User: What surface does this nanobody cover on its target, a Cyanovirin-N domain-containing protein from Botryobasidium botryosum?

Target: MSFVDSSRDVHLDLDSVVLRAACQNEDGEWNESAFYLNHVLGNINGEFQWGEEDFSSSASDVRLEGDVLYATLQRVDGSLHHDAQICLGDRIRNINGGLVYVRCY

Starting binder: QVQLQESGGGLVQAGGSLRLSCAASGSISSRYQLTWYRQAPGKQREWVATMPSNGKTVYASSVEGRFTLSRDNAKNTVYLQMNSLKPEDTAVYYCNLLIRFENYWGQGTQVTVSS

Predicted complex (target, then binder):
């Protein structure tokens, strides 16, 4: 289940590429939460890659639609992969009101 | 391997200040995401602030302007400076470190703000 199904006001703070949301906890309360995507997500030759880091240093046009992250990613040869995408819901969950990185399961 | 220890909690009057520490034992990467949470009696835990190893710290709206995170990477320690404390800040404060894909949690330190 994606974190967006139990969260509201989901957006990116583009200054540091921080995923922000108000996440619902087990009591039904809405708790603010933040998660730095660059600690878990990189750009490998124009493709998003979990387990890497700092994707935003070679990215532009970063945007979020639902739980899908889009960007233009630079390849090693200097060419651009426009509209590269990755589903954040695959590894980021709302656990009791907090955005948490989990392994894919 | 990595163990976290919070310290610096205590009893303080409203309007006062405390500085909490989250110290990591062992050798750790300088690349991490550190988060403080707090849990008041009878409530679920609540996010307070998150600091990346490189970049701007973000704060919950209830503490912004009053709380400041800082770090000393040489000591593997992160500090939470809490100013203008209010009774609603009373809670056990926990630190969490995300290093690569491992989450590490401290045991918590009690902060009590009396009226």
């Amino acid at each position: 289940m994606s974190f967006v199904d139990s969260s509201r006001d989901v957006h990116l703070d583009l200054d540091s590429v921080v995923l922000r949301a108000a996440c619902q906890n087990e009591d039904g309360e809405w708790n603010e939460s933040a998660f730095y995507l660059n600690h878990v997500l990189g750009n490998i030759n124009g493709e998003f890659q979990w387990g890497e880091e700092d994707f935003s240093s070679s990215a532009s046009d970063v945007r979020l639609e639902g739980d899908v992250l889009y960007a233009t990613l630079q390849r090693v040869d200097g060419s651009l992969h426009h509209d590269a995408q990755i589903c954040l819901g695959d590894r980021i969950r709302n656990i009791n009101g907090g955005l948490v990185y989990v392994r894919c399961y | 391997q990595v163990q976290l220890q919070e310290s610096g909690g205590g009893l303080v009057q409203a309007g006062g200040s405390l500085r909490l520490s989250c110290a990591a034992s062992g050798s750790i990467s300088s690349r991490y995401q550190l988060t403080w949470y707090r849990q008041a009696p009878g409530k679920q835990r609540e996010w307070v602030a998150t600091m990346p190893s490189n970049g701007k710290t973000v704060y919950a709206s209830s503490v912004e302007g009053r709380f400041t995170l800082s770090r000393d990477n040489a000591k593997n320690t992160v500090y939470l400076q809490m100013n203008s404390l209010k009774p609603e800040d009373t809670a056990v404060y926990y630190c969490n470190l995300l290093i690569r894909f491992e989450n590490y949690w401290g045991q918590g330190t009690q902060v009590t703000v009396s009226s």

Expert: It covers a strand running through target Y36, a short helix carrying H39, and nearby loops, including acidic E53 and D54. Numbering is sequential along each chain, without an antibody scheme. All structures and binding outcomes here are computed, not measured. Each round alters the parent, the best binder so far.

User: How do the swaps S53→M and R100→K affect recognition?

Expert: Predicted recognition suffers. In the parent, CDR2's S53 hydrogen-bonds to target H39, while CDR3's R100 has no steady contact. Methionine lacks serine's hydroxyl, which may matter, but the variant has no reliable pose to inspect. The parent stays.

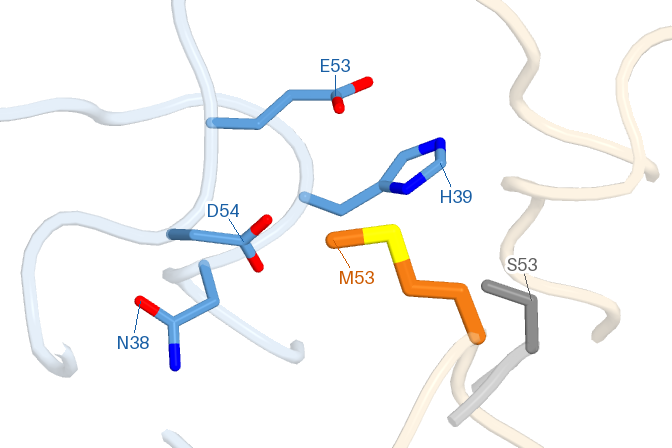
S53→M near target H39, E53 and D54, with the old side chain gray, the new one orange and target residues blue. Each close-up shows one of several predicted models, with close polar atoms joined by dashes; some don't hold up in repeat predictions, and the text doesn't count them.

User: Does the binder attach better after T50→W and F101→A?

Expert: No, it is predicted to attach far less well, with no convincing placement. CDR2's T50 rests against target Y36, and CDR3's F101 against target V40, G51 and Y101. Tryptophan could crowd the first contact and alanine empty the second. Neither is kept.

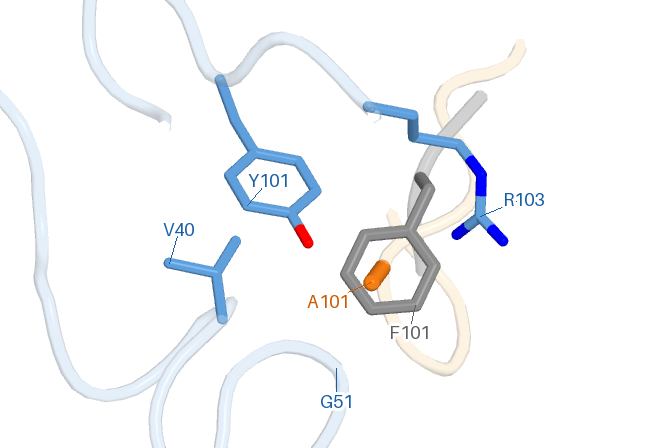
F101→A near target V40, G51, Y101 and R103.

User: What is the verdict on G55→S with R100→K?

Expert: Very favourable; predicted binding rises sharply, making this the parent. Neither position had a steady contact. Now CDR2's S55 lies against target Y36, and K100 makes a backbone hydrogen bond with target H39. Binder K56 gains a salt bridge to target D15, though some contacts elsewhere disappear. The credit is shared, but the result casts suspicion on methionine in round one.

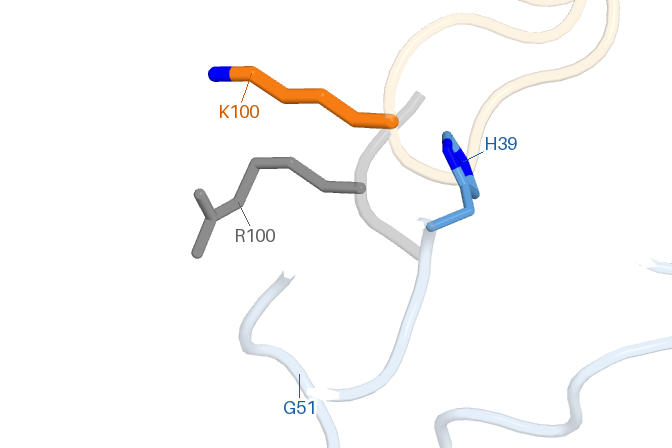
R100→K near target H39 and G51.

User: How is binding affected by R31→Y?

Expert: Very negatively, in the prediction. CDR1's R31 forms salt bridges with target E53 and D54. Uncharged tyrosine cannot replace them, which probably explains why no dependable pose emerges. R31 stays.

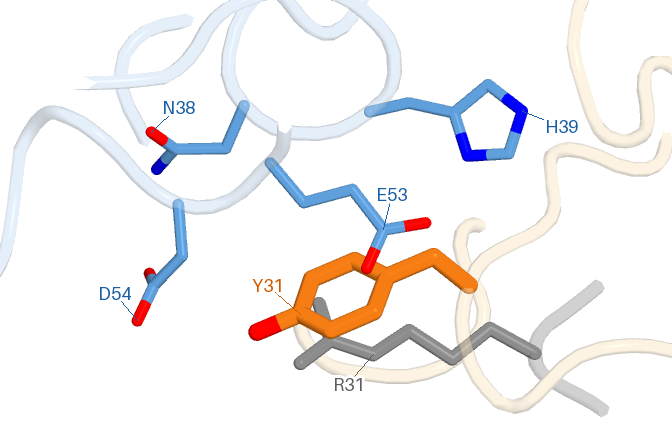
R31→Y near target H39, E53 and D54.

User: Does Y59→L make the binder stickier?

Expert: No, it is modelled as far less sticky and is dropped. CDR2's Y59 has a backbone hydrogen bond with target R20, which leucine only grazes. Leucine has the same backbone, so tyrosine's ring may help position this stretch.

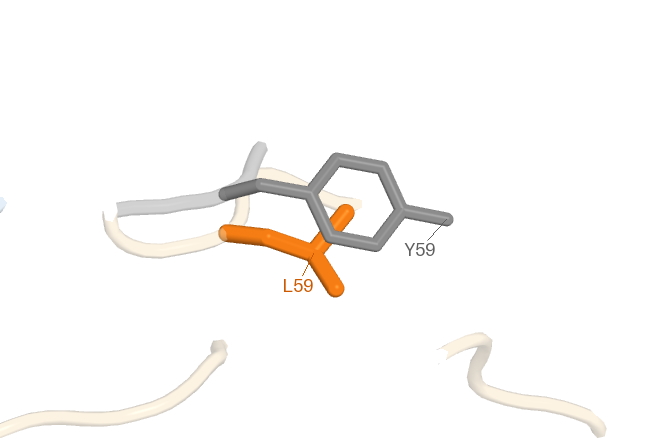
Y59→L, with no target residue close enough to draw.

User: What do P52→T and Y59→L together do to recognition?

Expert: Predicted recognition suffers badly, leaving the pose uncertain and the parent unchanged. CDR2's P52 sits against target Y36, and Y59 bonds to target R20. Since Y59→L is damaging alone, this says little about threonine.

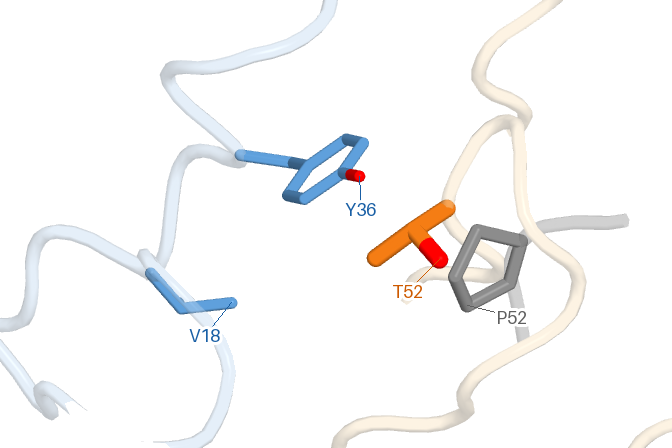
P52→T near target V18 and Y36.

User: Is attachment better with N54→Q and F101→V?

Expert: No, predicted attachment is much poorer, with no settled pose, so both are discarded. CDR2's N54 only brushes target D54, whereas binder F101 now leans on target Y101 and R103. Both rounds that shrink this ring go badly, suggesting its bulk matters, though neither isolates it.

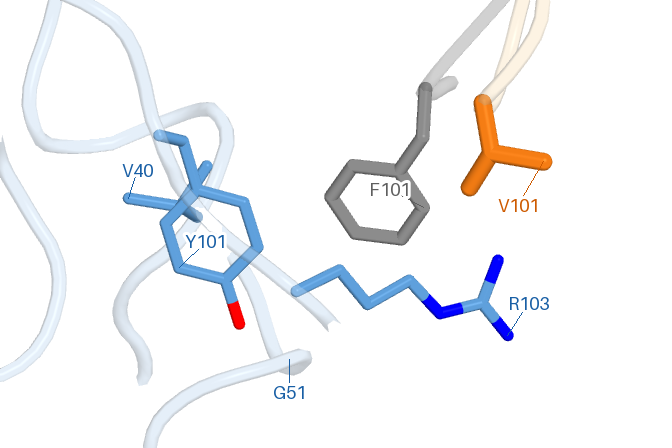
F101→V, laid onto the parent's pose, near target V40, G51, Y101 and R103.

User: How would you judge R31→K with K56→P?

Expert: Strongly unfavourable; predicted binding drops, no clear pose forms, and the parent stands. Lysine keeps R31's charge for target E53 and D54, but is shorter. Proline removes the charge that CDR2's K56 offers target D15 and could distort its backbone bond with target Y36.

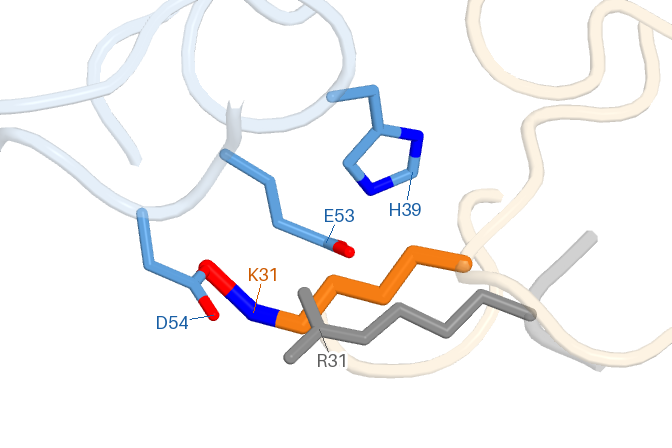
R31→K near target H39, E53 and D54.

User: How does binding respond to Q33→A and Y59→K?

Expert: Very negatively, as modelled, so neither carries forward. Alanine would shrink the contact between CDR1's Q33 and target Y36, while lysine removes the ring that may support Y59's bond to target R20. Without a trustworthy pose, either could be responsible.

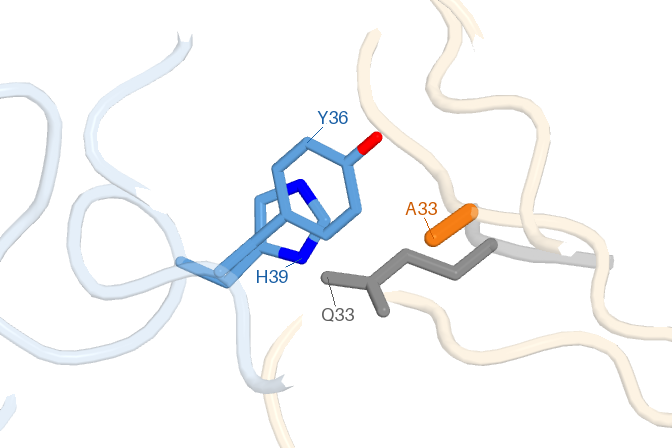
Q33→A near target Y36 and H39.

User: Is it stickier with K56→F and L98→Q?

Expert: No, it is predicted to be much less sticky, and its placement is unresolved. Phenylalanine cannot keep K56's salt bridge to target D15, and glutamine puts a polar group where CDR3's L98 meets target H39. Both are set aside.

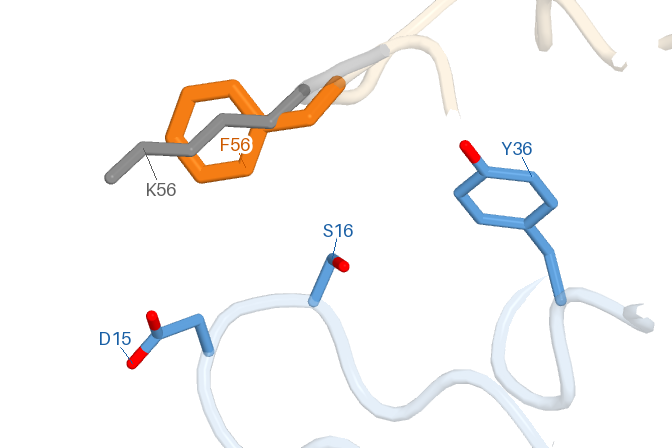
K56→F near target D15, S16 and Y36.

User: How does recognition fare with P52→I and T57→V?

Expert: It falls steeply in the prediction, with no credible pose, so the parent holds. P52 presses on target Y36, which CDR2's T57 hardly reaches. Losing proline's rigidity might loosen the loop, but valine may contribute too.

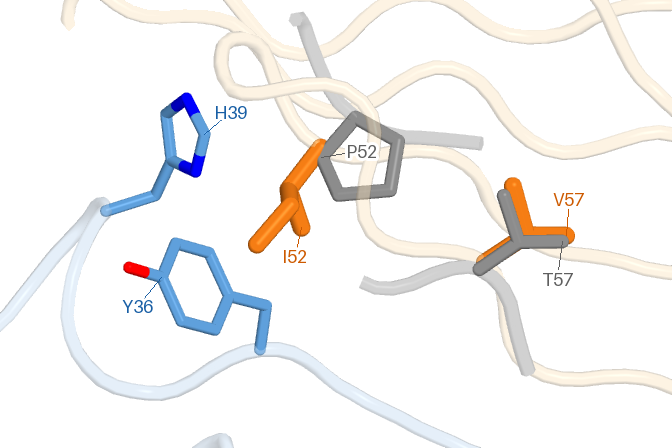
P52→I and T57→V near target Y36 and H39.

User: Do Q33→T and K56→L improve attachment?

Expert: No, computed attachment is far weaker and the pose undetermined; neither is retained. Threonine has less reach than Q33 toward target Y36, and leucine cannot pair with target D15. Every replacement of K56 so far removes its charge, but always alongside another swap.

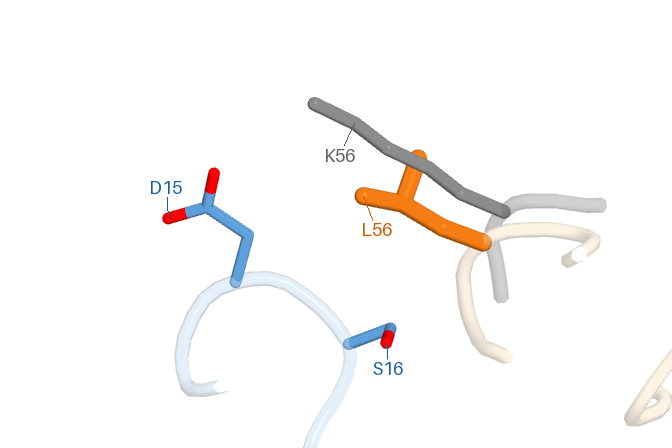
K56→L near target D15 and S16.

User: What verdict does S55→D get?

Expert: Favourable; predicted binding goes up, and this becomes the parent. Serine lies against target Y36. Aspartate keeps that contact and also touches and hydrogen-bonds to target S16. Its carboxylate is a good acceptor, so the added bond plausibly explains the gain.

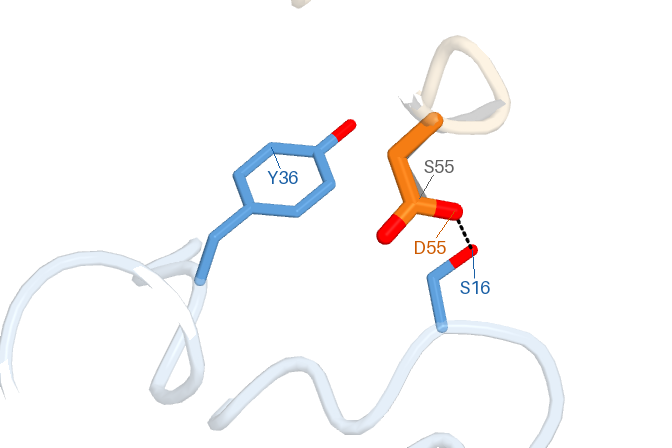
S55→D near target S16 and Y36.

User: What happens to binding with R31→K and V58→S?

Expert: It is predicted to fall heavily, so the parent remains. K31 keeps the salt bridge to target D54 but loses the one to E53. In CDR2, S58 preserves valine's packing and backbone bond with target Y36, adding hydrogen bonds to target R20 and Y36. The lost bridge may outweigh these, though binder W47 and Y59 also lose contacts with R20.

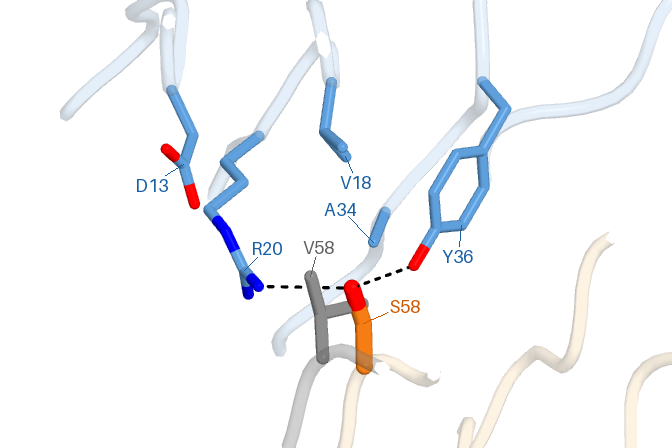
V58→S near target V18, R20, A34 and Y36.

User: Do V58→S and K100→D make it stickier?

Expert: Yes, it is predicted to be stickier, and this is the new parent. S58 again bonds to target R20 and Y36, and binder Q33 gains contacts with Y36 and H39. D100 gives up lysine's backbone bond with target H39 and only skims R103. W47 and Y59 lose R20 here too, which points to R31→K as the previous round's problem, although D100 may help in ways the contacts don't show.

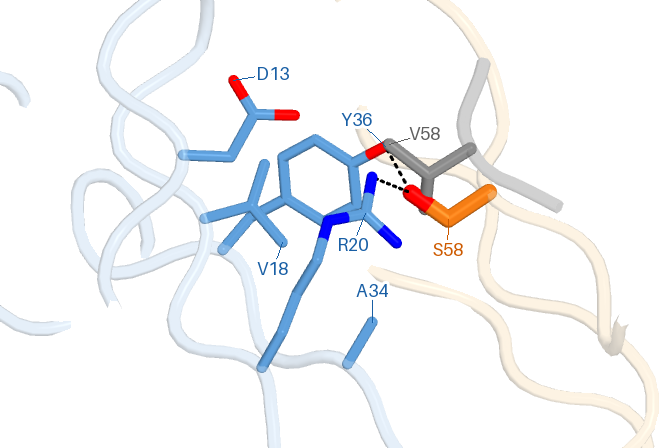
V58→S near target D13, V18, R20, A34 and Y36.

User: What effect do Y32→W and T57→I have on recognition?

Expert: Predicted recognition declines, so both are dropped. In CDR1, W32 gains a backbone bond with target H39, which tyrosine scarcely touches; position 57 stays marginal at target Y36. However, binder Q33 and S53 lose contacts with H39, and S58 its packing on Y36. The extra bulk may displace these neighbours.

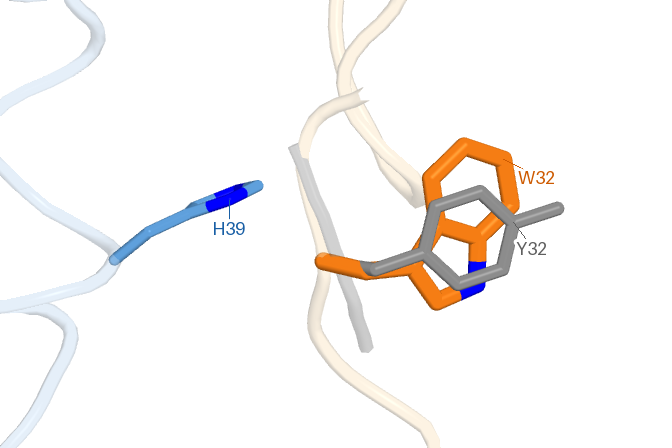
Y32→W near target H39.

User: Does it attach better after P52→L and S58→R?

Expert: No, far less well in the prediction, with no firm pose; the parent stays. Leucine replaces the rigid ring against target Y36. Arginine removes the hydroxyl bonding to target R20 and Y36, and could repel R20.

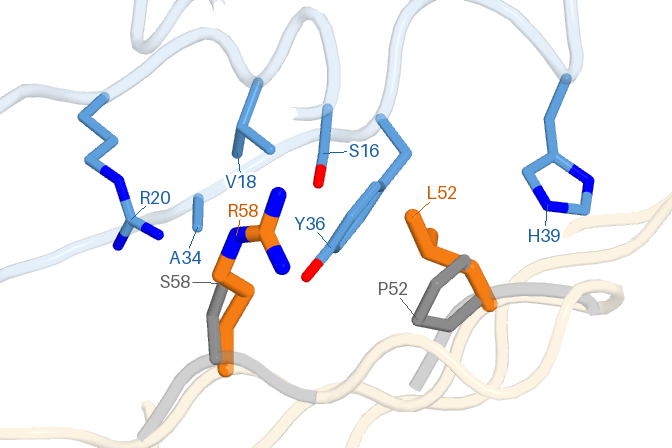
S58→R and P52→L, laid onto the parent's pose, near target V18, R20, Y36 and H39.

User: Which design comes out best overall?

Expert: The one from round fifteen, carrying G55→D, V58→S and R100→D relative to the start. Its predicted binding is far better, and its interface is modelled with confidence.

Final binder: QVQLQESGGGLVQAGGSLRLSCAASGSISSRYQLTWYRQAPGKQREWVATMPSNDKTSYASSVEGRFTLSRDNAKNTVYLQMNSLKPEDTAVYYCNLLIDFENYWGQGTQVTVSS

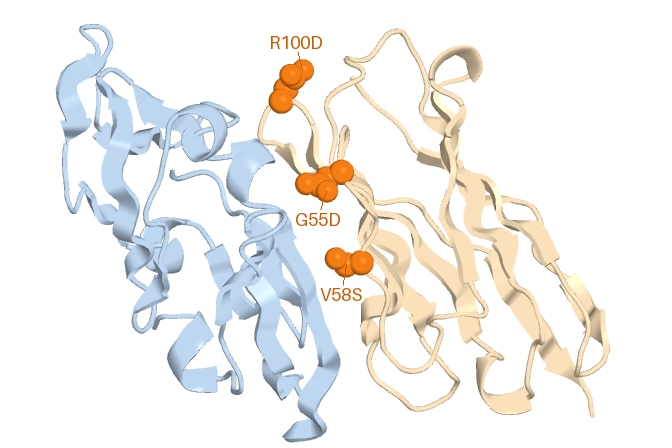
The whole final complex, target pale blue and binder pale orange, with side chains that differ from the start as orange spheres.

User: What does this target want from a binder?

Expert: The predictions favor surrounding target Y36 with binder Q33, T50, P52, the K56 backbone and a small hydroxyl at 58 that also reaches target R20. They favor arginine at 31 for target E53 and D54, aspartate at 55 for target S16, and a large ring at 101 near target V40 and G51. Binder S53 bonds to target H39 and E102 pairs with target R103, while framework Q44, R45, W47 and S61 add contacts these rounds never test.

The clearest swaps to avoid are R31→Y and Y59→L, each harmful alone in the predictions. Paired swaps also argue, less firmly, against lysine at 31, replacing P52 or K56, shortening Q33 or F101, and adding bulk around target Y36 and H39.